Edits to a helical minibinder against a BLUF domain-containing protein

The target was a BLUF domain-containing protein from Alphaproteobacteria, possibly a single domain of a longer chain. BLUF domains are known as flavin-binding sensors of blue light. The site was a mixed surface of helices, strands and loops, faced by both helices of a 65-residue binder. All structures and changes in binding described here were predicted by computer, not measured.

Target sequence: MRTKRTSLVNLIYFSRLSLAADAPTRARQVSEIAKHAQKKNEFAVITSFLILEGNFAVQIIEGERLSVNETFQRIAADARHRDVKIVEWREIIKRAFVTSFTTGIRGGTTEAHFSKAGLLPMLQRGTPKASTIHNLATTLQHDTMSKQGIDHLFG

Starting binder sequence: SREELREAFDEYNEVFDEYIDALERYVAGLDTPDREEAFEEYLEAFADHVNAFQNLVAARRRARQ

Predicted starting complex, target first:
């Protein structure tokens, strides 16, 4: 019975997006990526967090091994994601993220978090560190949850 | 129950669509004077999304019994 818990995995990948410079078009591209990545499945639970910085997408995906594999295959096949590279694949005991899809975007109130993390130079070199990605994503999620007074949902 | 799961699933899909709409407006407004207002609307939609997702997960757990 305990072996079912060992099927919970964490996948981190990054890719290049071809986002338009025009803000309305760029916003629709982001929303379409979110809708496509979120194929609803009431019996399979995927949790994730997407970081958008420059034209890079960095995503952490958590769930049962088969579900995560299927989700990643859709991403790798999606023409909007170029140069997809896996940063980390590992078994986990507990999820870090609280929704099926949330995004953190650099700018405004998040600027200090992104600047401190220093992720963009790593992405440009093609060697982002899993710990940097995870720390930034969890910081962004916590900051957003704290602003809404829902920190307790971390459990 | 199956009924509880179906209701939670329907609510989740509605809230998810609202979350994506708020996300789109926030991204579109990032370089505009409306950025702070769009972000506040996004935060509210995010909180609703978290709650609806947690309700769906709980309903799914109960239906598996």
């Amino acid at each position: 019975m305990r072996t079912k818990r060992t099927s919970l995995v964490n996948l981190i990948y990054f890719s290049r997006l071809s986002l338009a410079a025009d803000a309305p078009t760029r916003a629709r591209q982001v929303s379409e990526i979110a809708k496509h990545a979120q194929k609803k499945n009431e019996f399979a639970v995927i949790t994730s967090f997407l970081i958008l910085e420059g034209n890079f997408a960095v995503q952490i995906i958590e769930g049962e091994r088969l579900s995560v594999n299927e989700t990643f295959q859709r991403i790798a096949a999606d023409a909007r994601h170029r140069d997809v590279k896996i940063v980390e694949w590992r078994e986990i005991i507990k999820r870090a993220f609280v929704t099926s899809f949330t995004t953190g975007i650099r700018g405004g109130t998040t600027e200090a978090h992104f600047s401190k993390a220093g992720l963009l130079p790593m992405l440009q070199r093609g060697t982002p560190k899993a710990s940097t990605i995870h720390n930034l994503a969890t910081t962004l999620q916590h900051d957003t949850m704290s602003k809404q007074g829902i920190d307790h949902l971390f459990g | 129950s199956r009924e509880e799961l179906r209701e939670a699933f329907d609510e989740y899909n509605e809230v998810f669509d609202e979350y994506i709409d708020a996300l789109e407006r926030y991204v579109a407004g990032l370089d505009t004077p409306d950025r702070e207002e769009a972000f506040e609307e996004y935060l509210e939609a995010f909180a609703d999304h978290v709650n609806a997702f947690q309700n769906l997960v709980a309903a799914r757990r109960r239906a598996r019994q």

Each round edited the current lead, initially the starting binder, and was compared with it.

Round 1 changed leucine 23 to arginine and glutamate 24 to aspartate in the binder's first helix. Leu23 had rested on target Thr103, while Glu24 lay against target Ala27, Arg28 and Ser31, hydrogen bonding to the serine. Predicted affinity decreased, and the pair was dropped. Arg23 added a hydrogen bond to Thr103, but Asp24 only grazed the target helix. The shorter acid may have lacked the reach, although either edit could have been responsible.

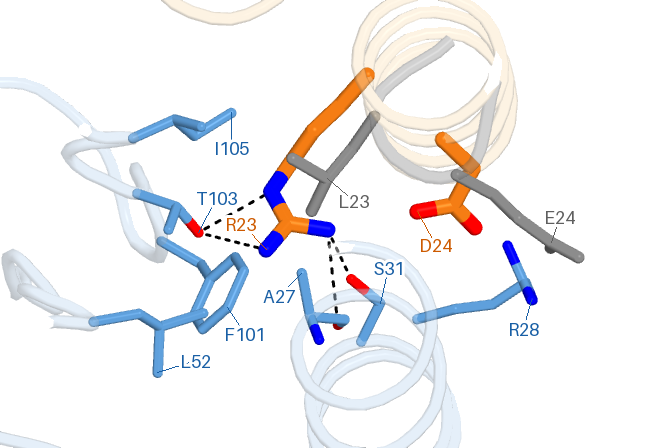
Leucine 23 to arginine and glutamate 24 to aspartate near target Ala27, Arg28, Ser31 and Thr103, with old side chains gray, new ones orange and target residues blue. Throughout, dashed lines are the polar contacts of just the one model drawn; a bond that most other predictions lack is treated as absent in the text.

Round 2 changed glutamate 24 to glutamine and histidine 49 to serine. Glu24 had the contacts just described, and His49, in the second helix, touched target Thr99. The modelled interaction was about as strong as before, and neither edit was kept. Ser49 nearly lost touch with Thr99, whereas Gln24 reproduced the glutamate's packing and hydrogen bond, suggesting that length mattered more than charge at position 24.

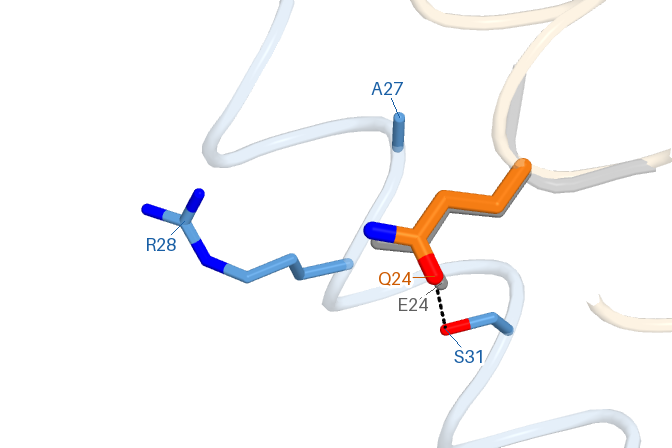
Glutamate 24 to glutamine beside target Ala27, Arg28 and Ser31.

In round 3, the edit was asparagine 51 to glutamate, at a second-helix position that only brushed target Leu153. Predicted affinity held level, so the lead stood. Glu51 found no lasting partner, as might be expected at the margin of an interface.

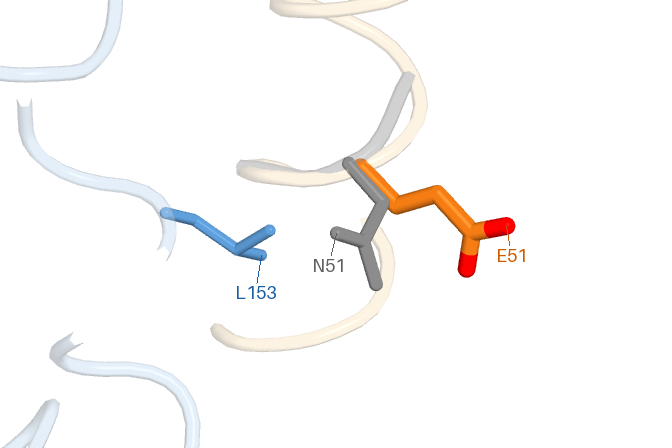
Asparagine 51 to glutamate near target Leu153.

Round 4 changed phenylalanine 39 to tyrosine early in the second helix, where the ring had leaned on target Lys147. The modelled interaction got stronger, and this design became the current lead. Tyr39 hydrogen bonded to target Thr109 and Lys147 and packed against the threonine. The added hydroxyl probably suited these polar neighbours better than a bare ring edge.

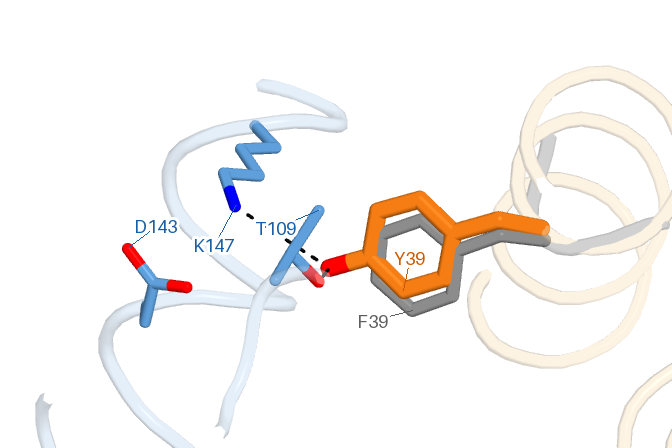
Phenylalanine 39 to tyrosine with target Thr109, Asp143 and Lys147.

Round 5 combined valine 50 to alanine with phenylalanine 53 to methionine, both in the second helix. Val50 had touched target Val98, Thr99 and Ile150, and Phe53 had covered target Thr47, Val98, Thr99 and Ser100. Predicted affinity barely moved, and the edits were set aside. Ala50 retained only Val98, but Met53 reached all of the ring's partners. A long, flexible, nonpolar side chain could apparently stand in for the aromatic one.

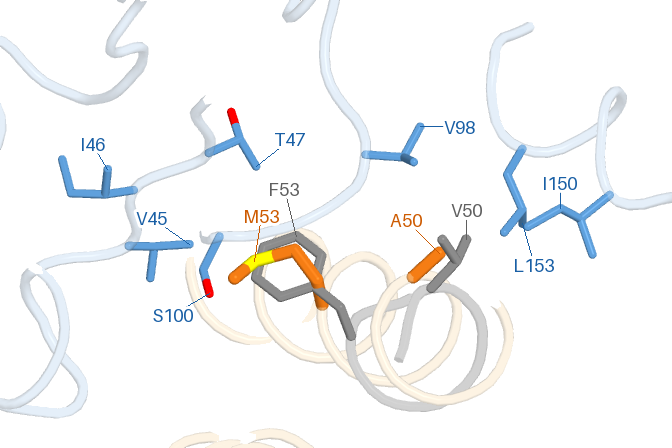
Valine 50 to alanine and phenylalanine 53 to methionine near target Thr47, Val98, Ser100 and Ile150.

Round 6 changed leucine 23 to asparagine and phenylalanine 53 to glutamate. Leu23 now lay against target Val30 and Thr103, and Phe53 covered the same patch as before. Predicted affinity fell sharply, and both edits were discarded. Asn23 traded its packing for a hydrogen bond to Thr103. Glu53 touched Thr99 and bonded to the Ser100 backbone, but lost Thr47 and Val98. Polar bonds probably compensated poorly for the lost nonpolar contact, though the cost could not be divided between the edits.

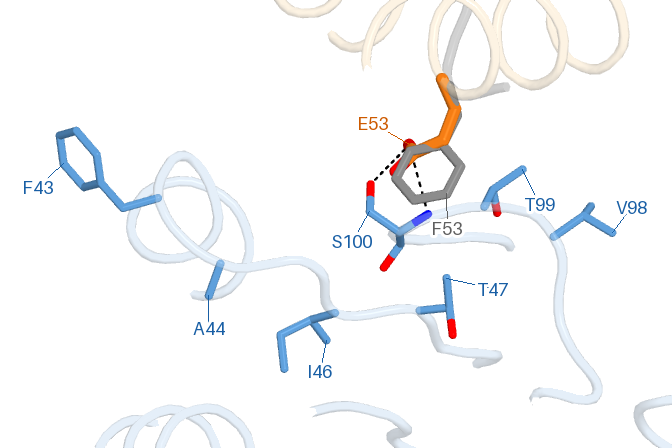
Phenylalanine 53 to glutamate among target Thr47, Val98, Thr99 and Ser100.

Round 7 took leucine 43 to glutamine, in the stretch of the second helix that packed against target Thr144, Lys147 and Gln148. The edit was expected to help binding and was carried forward. Gln43 still touched Thr144 and Gln148 and added a hydrogen bond to the threonine, so an amide seemed a better match for this polar helix face. Binder Asp31 also gained a salt bridge to target Arg26, while Tyr39 lost its hydrogen bonds, leaving the explanation uncertain.

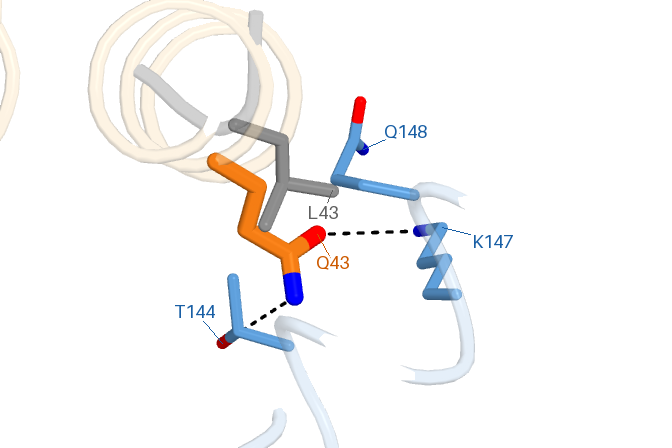
Leucine 43 to glutamine facing target Thr144, Lys147 and Gln148.

Round 8 paired phenylalanine 9 to methionine with glutamate 24 to alanine in the first helix. Phe9 had touched target Glu42, and Glu24 still lay along target Ala27, Arg28 and Ser31. The modelled interaction weakened, so the lead was unchanged. Met9 preserved its contact, but Ala24 scarcely reached the target. As with aspartate, shortening position 24 was a plausible cause, again confounded by a second edit.

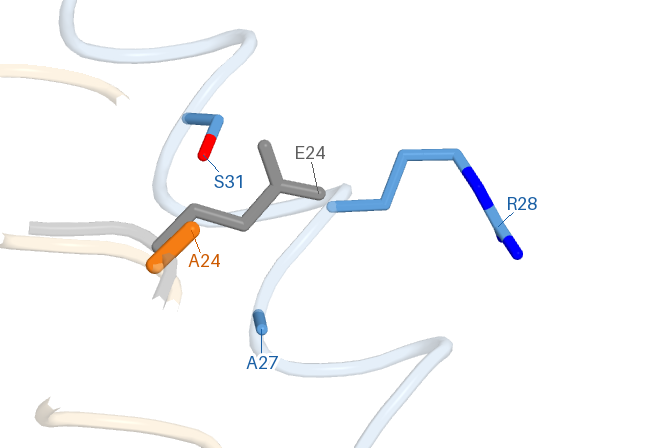
Glutamate 24 to alanine opposite target Ala27, Arg28 and Ser31.

In round 9, the edit was phenylalanine 46 to threonine, midway along the second helix, where the ring met target Thr102, Thr144 and Met145. Predicted affinity stayed much the same, and the edit was not retained. Thr46 touched only Thr144. New hydrogen bonds from binder Glu24 and Tyr26 may have offset the loss, but other bonds disappeared, and the contacts gave no clear explanation.

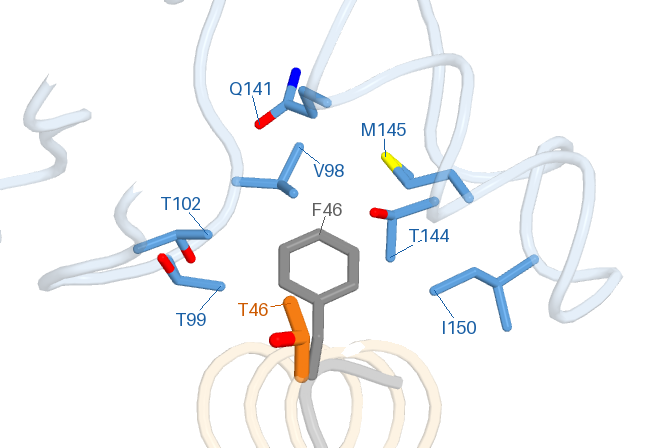
Phenylalanine 46 to threonine near target Thr102, Thr144 and Met145.

Round 10 changed glutamate 44 to lysine and phenylalanine 46 to tryptophan. Glu44 had only skimmed target Gln148, while Phe46 sat against Thr102, Thr144 and Met145. Predicted affinity increased, and both edits entered the current lead. Lys44 remained peripheral. Trp46 kept the old partners, extended to target Val98, Thr99 and Gln141, and hydrogen bonded to Thr102. The larger indole, with its hydrogen bond donor, probably filled this space more fully, though this round alone could not separate the edits.

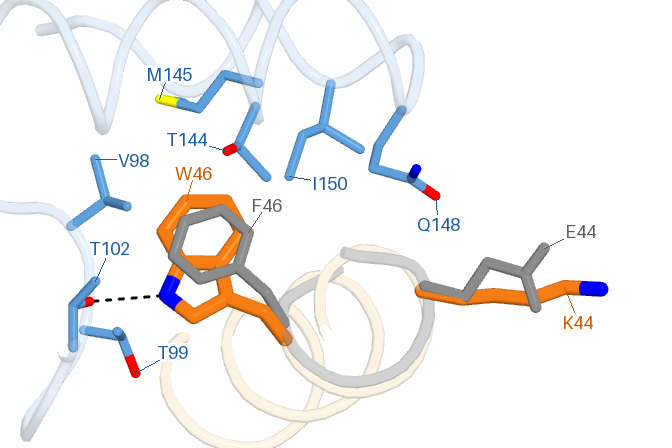
Glutamate 44 to lysine and phenylalanine 46 to tryptophan with target Val98, Thr99, Thr102, Thr144, Met145 and Gln148.

Round 11 changed tyrosine 19 to alanine in the first helix. The tyrosine had packed on target Phe101 and hydrogen bonded to the backbone of target Thr103. This was expected to hurt binding and was not kept. Ala19 still touched Phe101 but could not form the bond, and nearby binder residues Leu23 and Tyr26 lost packing. The ring's bulk may have mattered too, since the bond had also vanished in rounds 5 and 9 without a net predicted penalty.

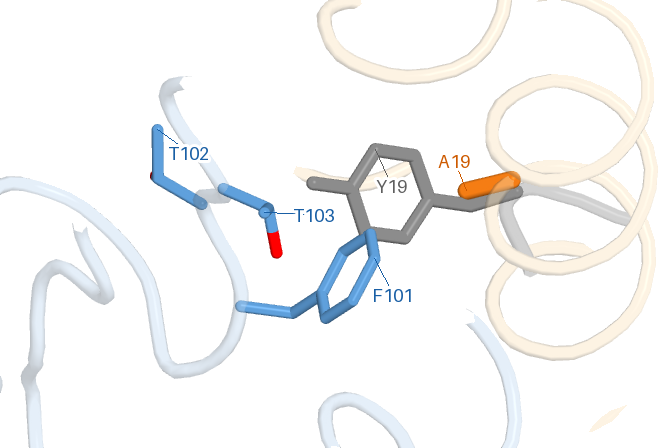
Tyrosine 19 to alanine beside target Phe101, Thr102 and Thr103.

Round 12 joined alanine 28 to serine with glutamate 36 to aspartate. Ala28, late in the first helix, had grazed target Ala23 and Ala27, and Glu36, early in the second, bonded to the side chain and backbone of target Thr109. The modelled interaction was essentially unchanged, and the lead stayed. Ser28 remained marginal and Asp36 preserved the bonds, suggesting that either acid could reach this loop.

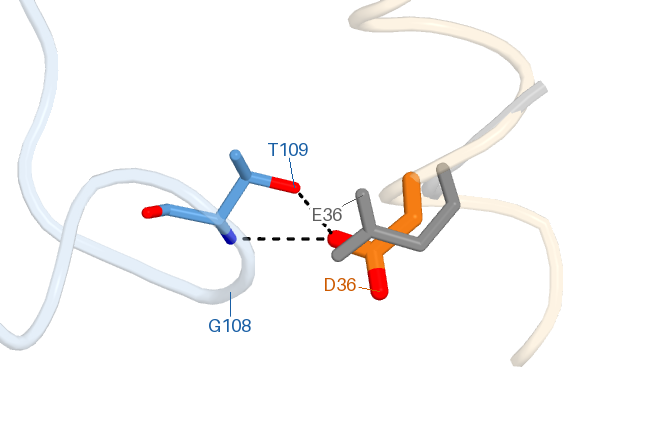
Glutamate 36 to aspartate next to target Gly108 and Thr109.

Round 13 reversed a charge near the start of the binder, changing arginine 6 to glutamate where the arginine had formed a salt bridge with target Glu42. Predicted affinity showed no real change, and the edit was left out. Glu6 made no stable contact. The bridge had probably been worth little, as is common where water competes for charged groups.

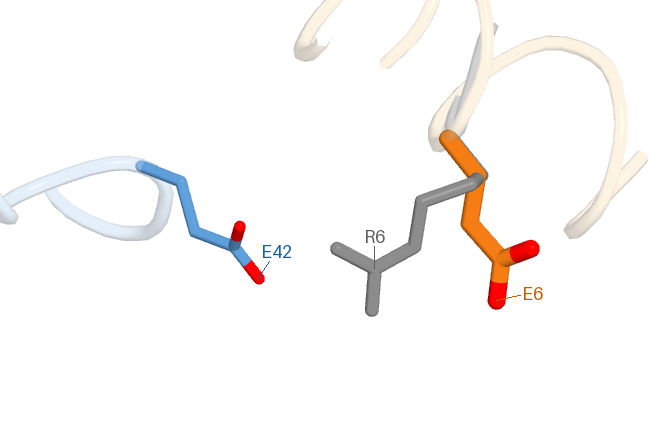
Arginine 6 to glutamate near target Glu42.

Round 14 changed leucine 5 to phenylalanine and phenylalanine 53 to tryptophan. Leu5 had touched target Glu42 and Phe43, and Phe53 still covered Thr47, Val98, Thr99 and Ser100. The pair was predicted to be neutral for binding and was not adopted. Phe5 kept only Glu42, while Trp53 held the whole patch and added target Val45. There appeared to be room for a larger ring, without evident benefit.

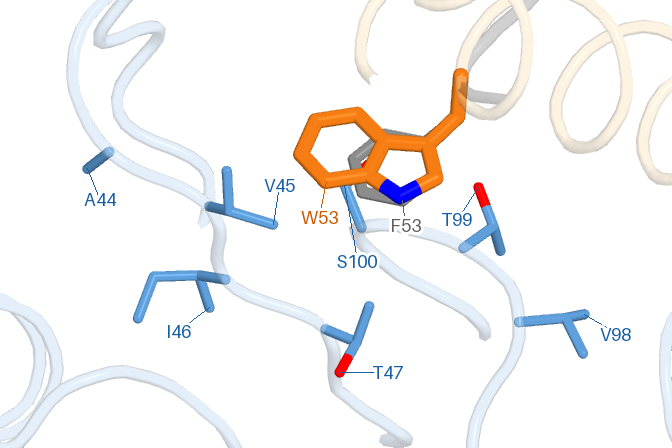
Phenylalanine 53 to tryptophan over target Val45, Thr47, Val98, Thr99 and Ser100.

Round 15 changed phenylalanine 53 to leucine, this time as a single edit over that same patch. The modelled interaction became much weaker, and the lead was retained. Leu53 touched only target Thr99, and binder Leu5 and Phe9 also lost contacts. Being nonpolar was evidently not enough. Phenylalanine, methionine and tryptophan all spanned the patch to Thr47 and Val98, whereas leucine and glutamate did not, so coverage was the likeliest requirement.

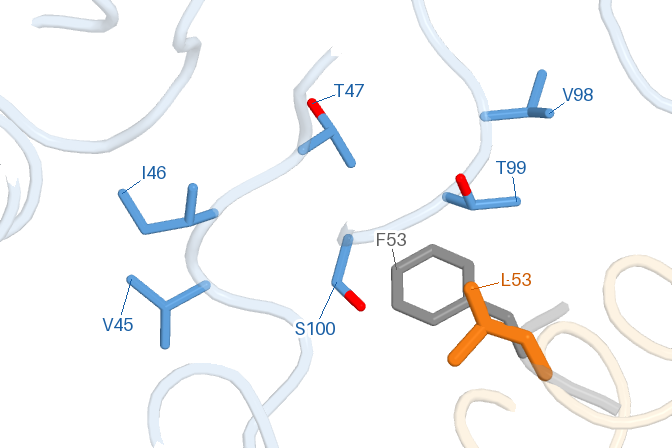
Phenylalanine 53 to leucine over target Thr47, Val98, Thr99 and Ser100.

Round 16 changed arginine 25 to lysine and lysine 44 to glutamate. Arg25, in the first helix, had no persistent target contact, and Lys44 only brushed target Gln148. Predicted affinity was about the same, so the lead kept both old residues. Neither replacement engaged the target any further. Since restoring Glu44 cost nothing apparent, Trp46 was the likely source of the gain in round 10.

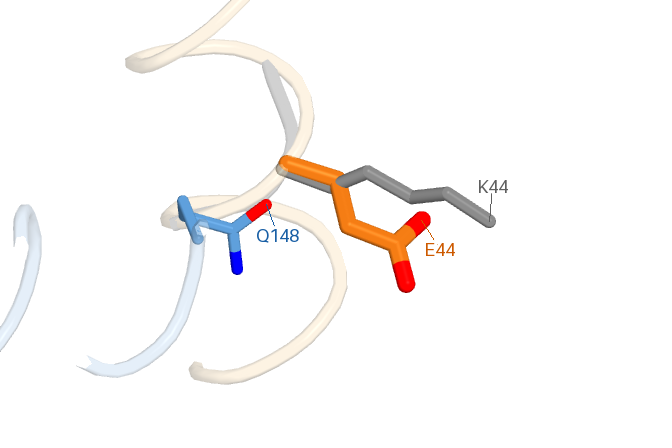
Lysine 44 to glutamate near target Gln148.

Round 17 changed arginine 35 to glutamate and alanine 47 to valine in the second helix. Arg35 had made glancing contact with target Gly108, and Ala47 rested on target Gln148. The modelled interaction strengthened, and both edits were kept. Glu35 packed against target Gly108 and Thr109, bonding to their backbone and to the threonine side chain, while Val47 stayed on Gln148. A carboxylate suits a loop's backbone amides and hydroxyl, but neither edit was tested alone, and binder Asp17 also gained a salt bridge to target Lys35.

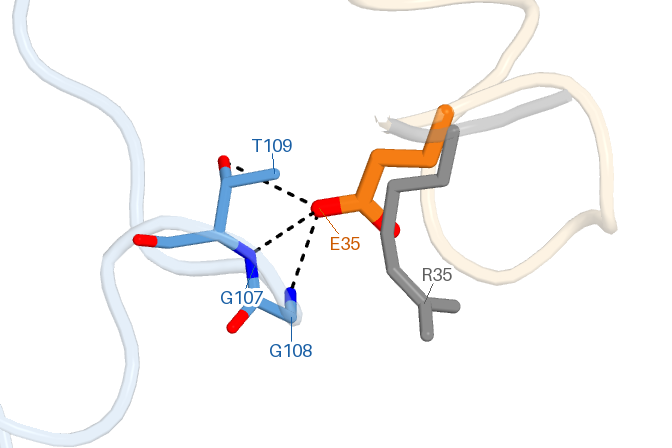
Arginine 35 to glutamate at target Gly107, Gly108 and Thr109.

The design from round 17 was the best overall, with a confidently modelled interface and far higher predicted affinity than the start. It carried Glu35, Tyr39, Gln43, Lys44, Trp46 and Val47, all in the second helix.

Final binder sequence: SREELREAFDEYNEVFDEYIDALERYVAGLDTPDEEEAYEEYQKAWVDHVNAFQNLVAARRRARQ

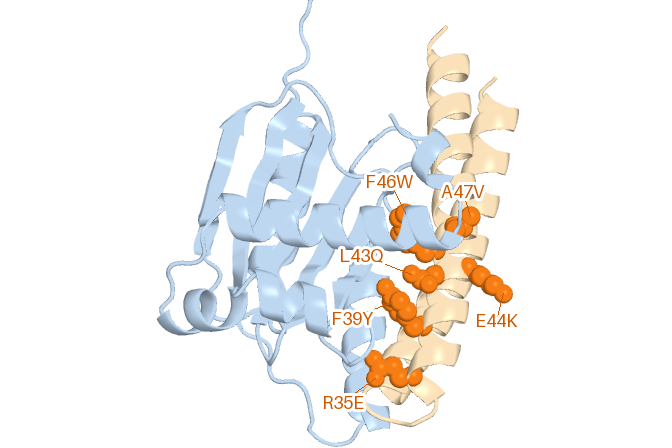
The final complex, with the target pale blue, the binder pale orange and side chains that differ from the start as orange spheres.

The predictions favored a binder that covered the target's Val98 to Thr103 segment with large side chains. Binder position 53 needed to span target Thr47, Val98, Thr99 and Ser100, as phenylalanine did, with methionine and tryptophan tolerated in paired edits. Position 46 did best with tryptophan, bridging that segment and the helix bearing target Thr144 and Met145, and position 19 preferred tyrosine to alanine beside target Phe101 and Thr103.

Around this core, the predictions favored polar groups within reach of a partner: glutamine at binder position 43 for target Thr144, tyrosine at 39 near target Thr109 and, less certainly, glutamate at 35 for the loop at target Gly108 and Thr109. Charge at binder positions 6, 44 and 51 made little predicted difference. The clearest edits to avoid were leucine at 53 and alanine at 19. Paired edits also argued against glutamate at 53, a polar replacement for Leu23, and a side chain at 24 too short to lie along target Ala27, Arg28 and Ser31.